User: The target is a cupin from Bacteroidota, with this sequence: MTVTKINIKSTLDSISELWKLKEVGRVNNHRLQMIKLKGEFEMHKHDEGDKLFYVLEGTLFLEFPTKEVEEIKEGECVIVPKSLEQKPFSPDGVSLLILELA

The starting minibinder has 91 residues: MTLLEELQEVFREVSRVAEKYIETEEERKTYEKVKSEIMGFSDDDGDNELAEGLLKFMAFVRRLVSRSPEVKEKYELLRRFLYELFPDYRL

Modelled complex:
Amino acid sequence: MTVTKINIKSTLDSISELWKLKEVGRVNNHRLQMIKLKGEFEMHKHDEGDKLFYVLEGTLFLEFPTKEVEEIKEGECVIVPKSLEQKPFSPDGVSLLILELA
Amino acid sequence: MTLLEELQEVFREVSRVAEKYIETEEERKTYEKVKSEIMGFSDDDGDNELAEGLLKFMAFVRRLVSRSPEVKEKYELLRRFLYELFPDYRL
Repeated sequence: MTVTKINIKSTLDSISELWKLKEVGRVNNHRLQMIKLKGEFEMHKHDEGDKLFYVLEGTLFLEFPTKEVEEIKEGECVIVPKSLEQKPFSPDGVSLLILELA
Repeated sequence: MTLLEELQEVFREVSRVAEKYIETEEERKTYEKVKSEIMGFSDDDGDNELAEGLLKFMAFVRRLVSRSPEVKEKYELLRRFLYELFPDYRL
């Protein structure tokens, strides 16, 4: 029996495209993904389950329908409850580790 | 139909409606920049470039949604297009 080790830094360094999700592992019925993004995504929600965003580099912002904005800095994470609308954006760019149902 | 052709076709369809609701010089310049980018894509451009262009266009159209139910309907068309044809970009 072996463990799965993922080198977050080297894997992140291998990502050259923005906005494209890269699956890097599975934990039970959840997929672990990485992504780099800059600019904004559309206002949306995830009805399948909660979604965790961990900021590896840069800063993530989440705008809610109320126009409130949550700032998540490097080394912080946010858990977006299932069905909560939000618009993720990052004017200067952000690298994320993501956990969500597969 | 190729992904490029589908993107350019949906761009034209949505633009036909959204353009009627552009109100400011800043909005016009933003629209023209996005239009130039999307209509300038060629077979040499990969899915990543196409997806980034689509996301920029969606962000622009989103700004106009409150001005007409027509624009709201076209925005929803773009959302479906993104999720159906660019599955690796479903943040």

Where does it sit?

Advisor: On target loops around W19, F41 and E42, and on nearby strand residues such as K51 and P88. The binder contacts them through helices 3 and 4 and its C-terminal loop. All structures and binding outcomes here are predictions, with no measurements behind them.

User: Is L82R/Y83R expected to increase the binder's affinity?

Advisor: Yes, a large increase is expected, and this design becomes the parent. On helix 4, R82 keeps leucine's packing against target F41 and adds a salt bridge to target E42. R83 loses tyrosine's hydrogen bond to E42 and finds no lasting partner. Binder R62 also gains a salt bridge to target E85, while binder R79 loses its bridge to E42. Arginine's long stem and charged tip plausibly suit adjacent aromatic and acidic residues, but neither edit is tested alone.

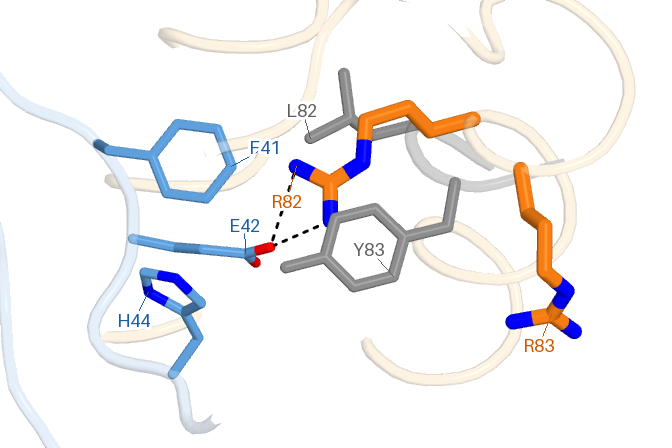
L82R/Y83R, with old side chains gray, new ones orange, and target F41, E42 and H44 blue. Each close-up shows one of several predicted models, with close polar atoms joined by dashes; a bond that most other predictions lack is treated as absent in the text.

User: Would L91G hurt how the binder sticks?

Advisor: Yes, it's predicted to hurt badly. The parent's terminal leucine nestles among target I35, L37, F41, F53 and P88, while its backbone hydrogen-bonds to H44, H46 and K51. The glycine design cannot be placed reliably, probably because it leaves that hydrophobic pocket empty.

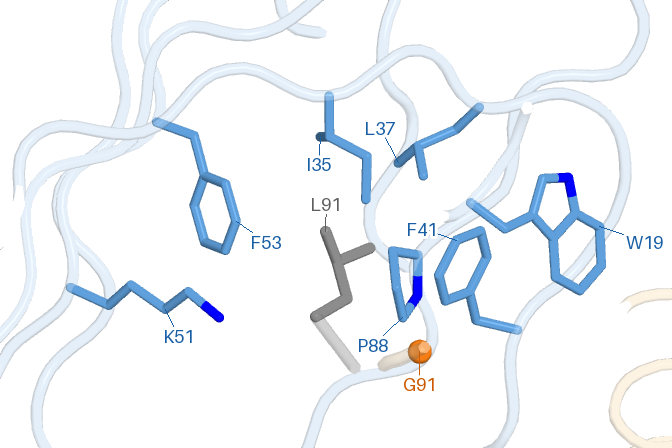
L91G among target I35, L37, F41, F53 and P88.

User: Is the binder worse than the parent after M58V?

Advisor: No, it's predicted to bind better, and V58 carries forward. On helix 3, methionine only grazes target E42, whereas valine rests against it, and binder R79 regains its salt bridge to E42. The compact side chain may fit more neatly.

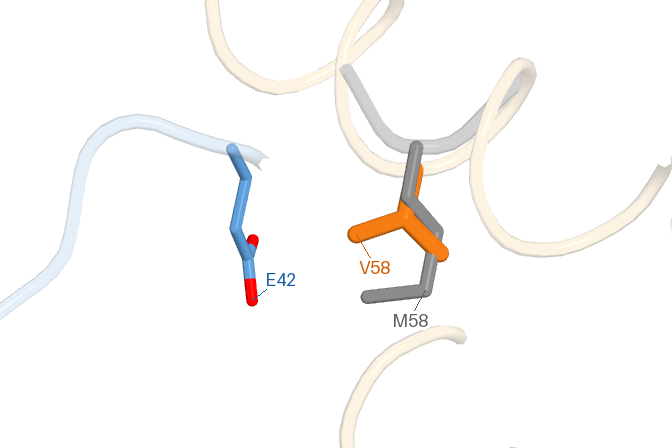
M58V beside target E42.

User: Should R62V/D88M raise affinity?

Advisor: No; a large decrease is expected. R62 on helix 3 packs against target E42 and M43, hydrogen-bonds to the M43 backbone and pairs with E85. Binder loop residue D88 lies against target K20 and shares a backbone hydrogen bond with L21. No dependable pose remains. Valine lacks arginine's reach and charge, though either edit could be responsible.

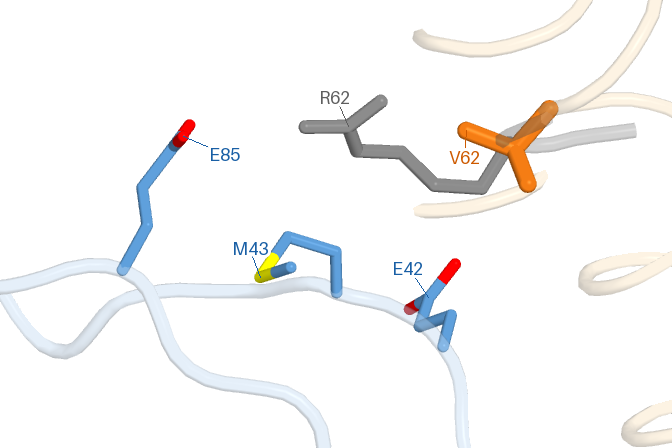
R62V with target E42, M43 and E85.

User: Would N48K/R82L weaken binding?

Advisor: Yes, a severe loss is predicted. N48 on helix 3 touches target E17 and hydrogen-bonds to the L18 backbone. Lysine may be too long for that bond, and leucine at 82 cannot form a salt bridge with target E42. The design's placement is too uncertain to show new contacts.

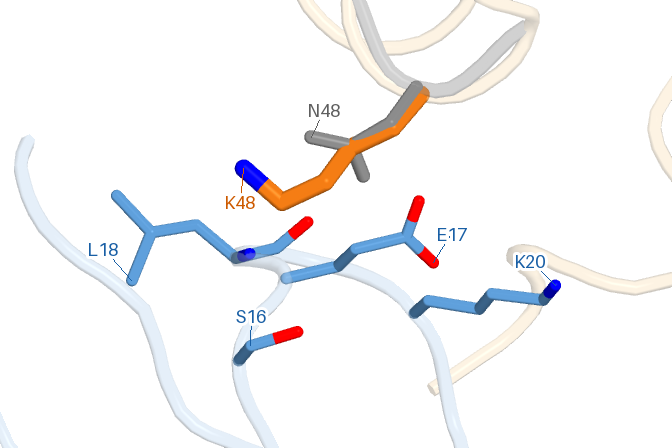
N48K overlaid on the parent's pose, near target E17, L18 and K20.

User: Does N48F/L55Y make a worse binder?

Advisor: Yes, modelled binding is far worse, with no convincing pose. Phenylalanine cannot supply N48's side-chain hydrogen bond. L55, also on helix 3, sits against target W19 and F41, where tyrosine may be too bulky.

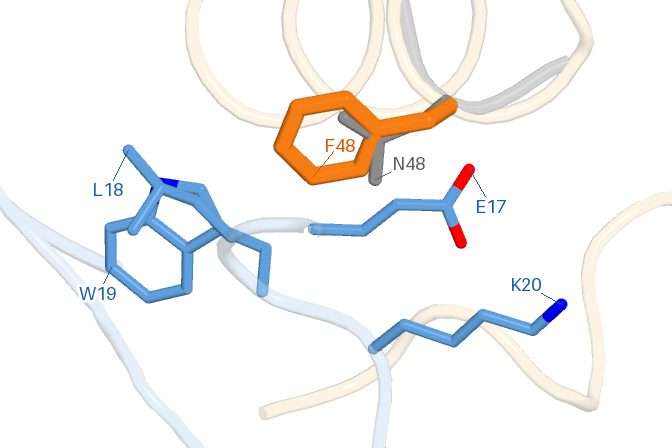
N48F overlaid on the parent's pose, near target E17, L18 and W19.

User: Is N48L/R79K expected to improve affinity?

Advisor: No; a steep drop is expected. Leucine is close to asparagine in size but lacks the amide that bonds to target L18, while lysine on helix 4 keeps the charge R79 offers target E42. Size and charge alone seem insufficient, but without a reliable pose the cause stays open.

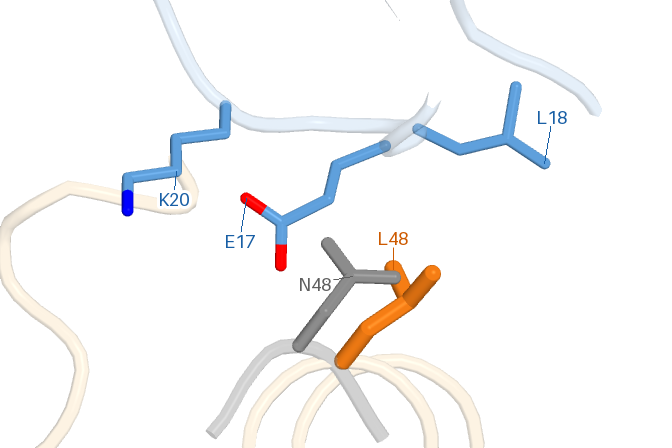
N48L beside target E17, L18 and K20.

User: Would D88R/L91S hurt the binder's hold?

Advisor: Yes, it's predicted to hurt greatly, leaving no well-defined complex. Arginine would bring positive charge near target K20, and serine is small and polar for leucine's hydrophobic pocket. Both could contribute.

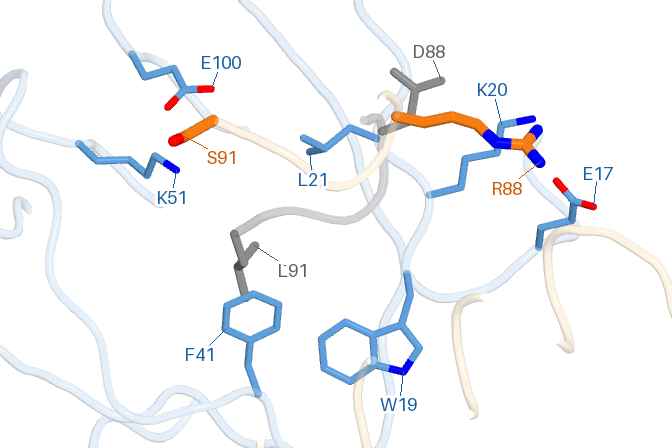
D88R/L91S overlaid on the parent's pose, with target K20, L21, F41 and K51.

User: Is the binder worse after Y75K/D88Q?

Advisor: Yes, computed binding is much worse. Y75 on helix 4 packs against target E42 and hydrogen-bonds to it. Lysine could pair with that acid but gives up the ring, and glutamine removes a negative charge beside target K20. Where this design would sit is unclear.

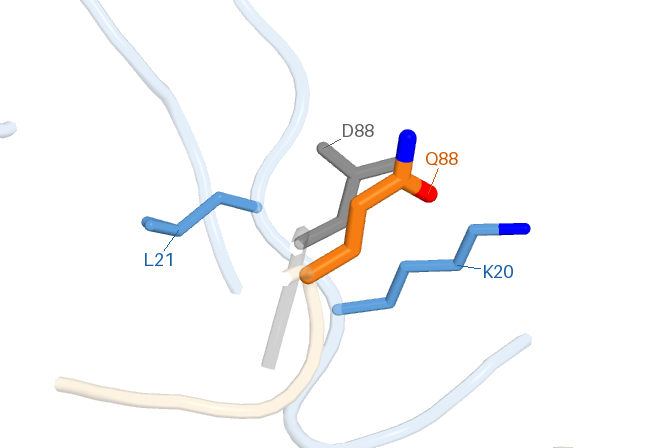
D88Q beside target K20 and L21.

User: Should R82Y/R90L increase affinity?

Advisor: No; a large decrease is expected. Tyrosine cannot keep R82's salt bridge to target E42. Binder loop residue R90 touches target L21, hydrogen-bonds to Q33 and pairs with E100, though it lies near the positive R31 and K51. Leucine offers none of that polar chemistry. No trustworthy pose emerges, and the two effects cannot be separated.

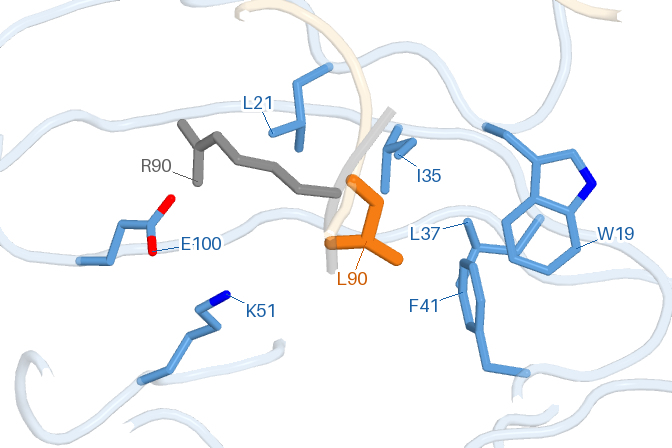
R90L with target L21, K51 and E100.

User: Would V58M/R90E hurt binding?

Advisor: No, it's predicted to help, and this design becomes the parent. M58 again only grazes target E42, and the bridge from binder R79 disappears. E90 gives up arginine's bonds and just brushes target L21 and K51, while binder L91 loses contact with I35 and L37. This design differs from the L82R/Y83R design only by R90E and ranks above it, which points to that edit. Relief of repulsion near target R31 and K51 is a plausible reason.

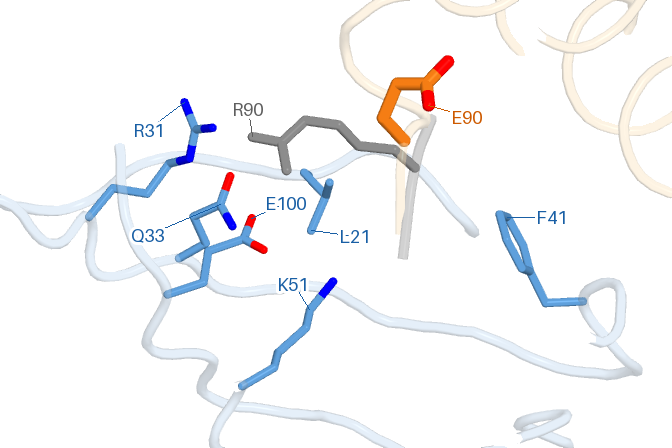
R90E with target L21, R31, Q33, K51 and E100.

User: Is E52V/Y89I worse than this parent?

Advisor: Yes, it's predicted to bind far worse. On helix 3, E52 rests against target W19, whereas valine touches L18. In the binder's loop, Y89 covers target W19 and K20, but isoleucine reaches only W19. Binder R62 also loses its hold on target M43. The shorter side chains may cover the W19 region too sparsely.

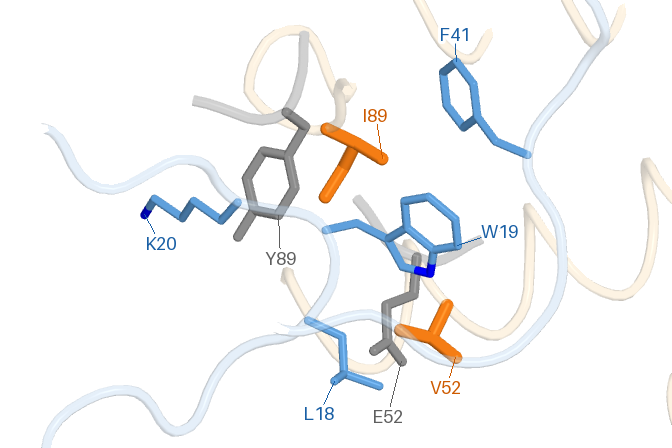
E52V/Y89I with target L18, W19 and K20.

User: Is N48I/R62M expected to strengthen binding?

Advisor: No; a sharp decrease is expected. I48 still touches target E17, and M62 still touches E42 and M43, but the hydrogen bonds to the L18 and M43 backbones and the E85 salt bridge are gone. Packing apparently cannot replace this set of polar bonds.

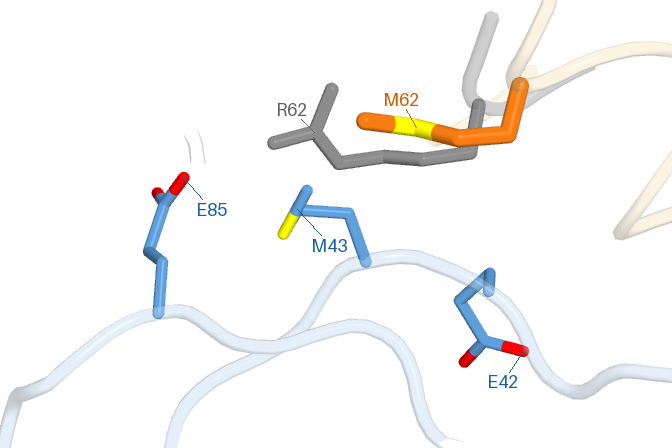
R62M with target E42, M43 and E85.

User: Would L55M hurt how it sticks?

Advisor: Yes, it's predicted to hurt. Methionine touches target W19 and F41 just as leucine does, so the contacts don't explain the loss. Its greater flexibility may carry a cost.

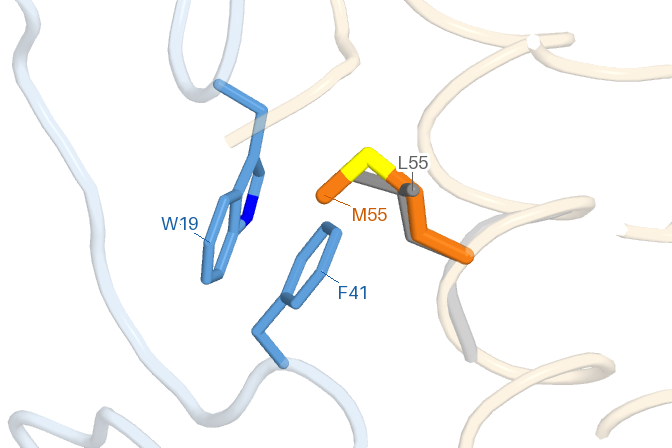
L55M beside target W19 and F41.

User: Is the binder worse after A59L?

Advisor: Yes, modelled binding is far worse. This helix 3 alanine sits against target E42. Leucine also reaches E40, and binder R79 regains its salt bridge, but binder R62 loses its packing against target E42 and M43 and its bond to the M43 backbone. The extra bulk probably displaces R62.

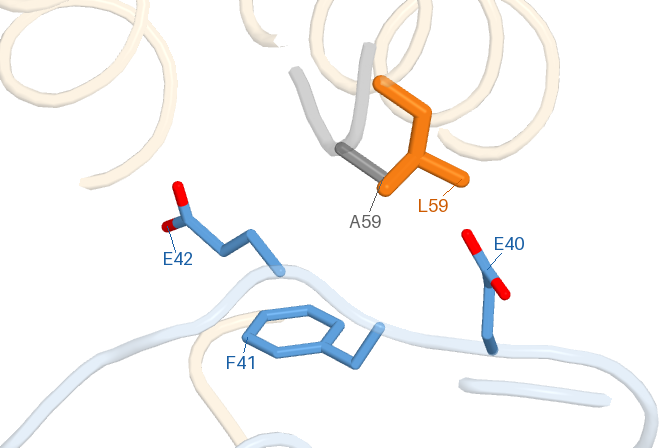
A59L beside target E40, F41 and E42.

User: Should N48S/L91A raise affinity?

Advisor: No; a large fall is expected, with no settled pose. Serine may be too short to bond with the target's L18 backbone, and alanine too small to replace leucine against target F41 and P88.

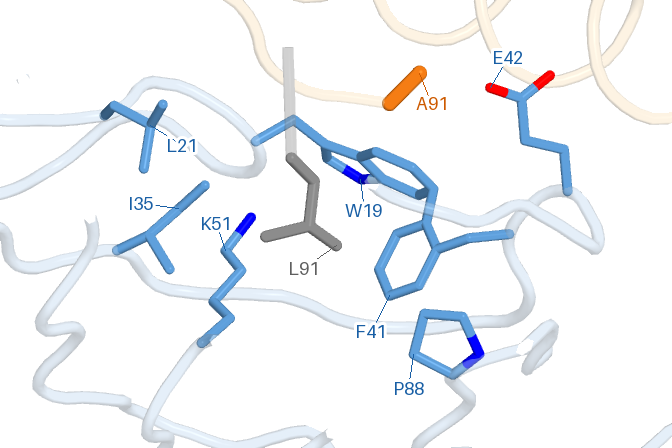
L91A with target I35, F41 and P88.

User: Would R82S/L91D hurt binding?

Advisor: Yes, a heavy loss is predicted, and the binder's position becomes uncertain. Serine lacks R82's reach toward target F41 and its charge for E42, while aspartate would put a charged side chain in leucine's hydrophobic pocket.

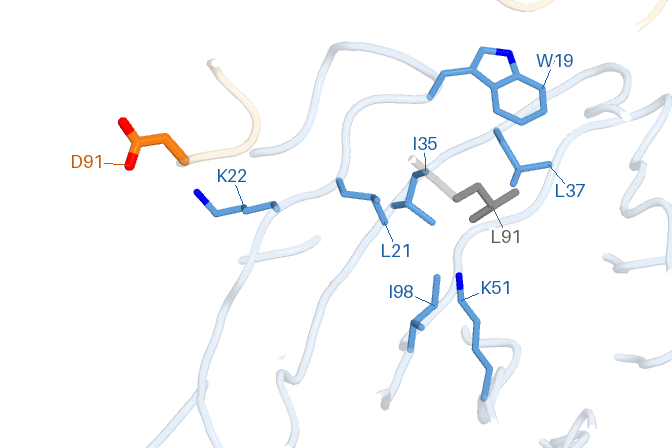
L91D overlaid on the parent's pose, with target W19, I35, L37 and K51.

User: Which design ranks best overall?

Advisor: The one carrying L82R/Y83R/R90E, with position 58 back to methionine: MTLLEELQEVFREVSRVAEKYIETEEERKTYEKVKSEIMGFSDDDGDNELAEGLLKFMAFVRRLVSRSPEVKEKYELLRRFRRELFPDYEL

It is predicted to bind far better than the start, with a confidently modelled interface.

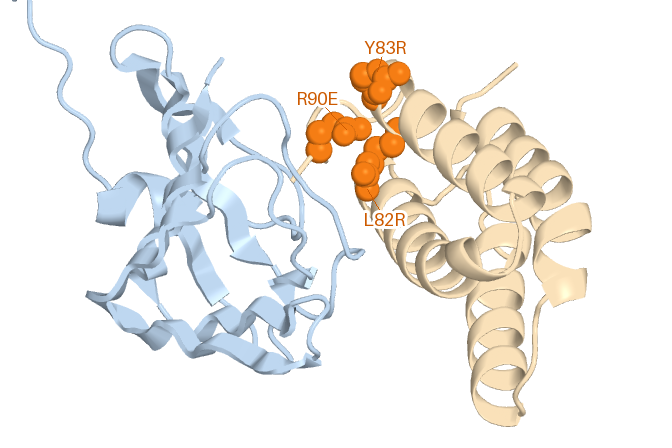
The final complex, with the target pale blue, the binder pale orange and side chains that differ from the start as orange spheres.

User: What does this target want from a binder?

Advisor: The predictions favor hydrophobic packing framed by specific polar bonds. For packing, they favor binder L91 against target F41 and P88, L55 against W19 and F41, and the E52 and Y89 pair around W19. Along the target's acidic patch, they favor binder R82 and Y75 at E42, and R62 reaching E85 and the M43 backbone, with a small alanine at 59 leaving it room. Binder N48 and D88 bond to the target backbone at L18 and L21, and glutamate is preferred over arginine at 90, near target R31 and K51.

The predictions disfavor a small or polar residue at 91, bulk at 59, methionine at 55, and removal of those polar anchors. Support is most direct at 55, 59, 90 and 91, since the other anchors change only in pairs. Valine at 58 also helps in prediction, but is untested alongside E90.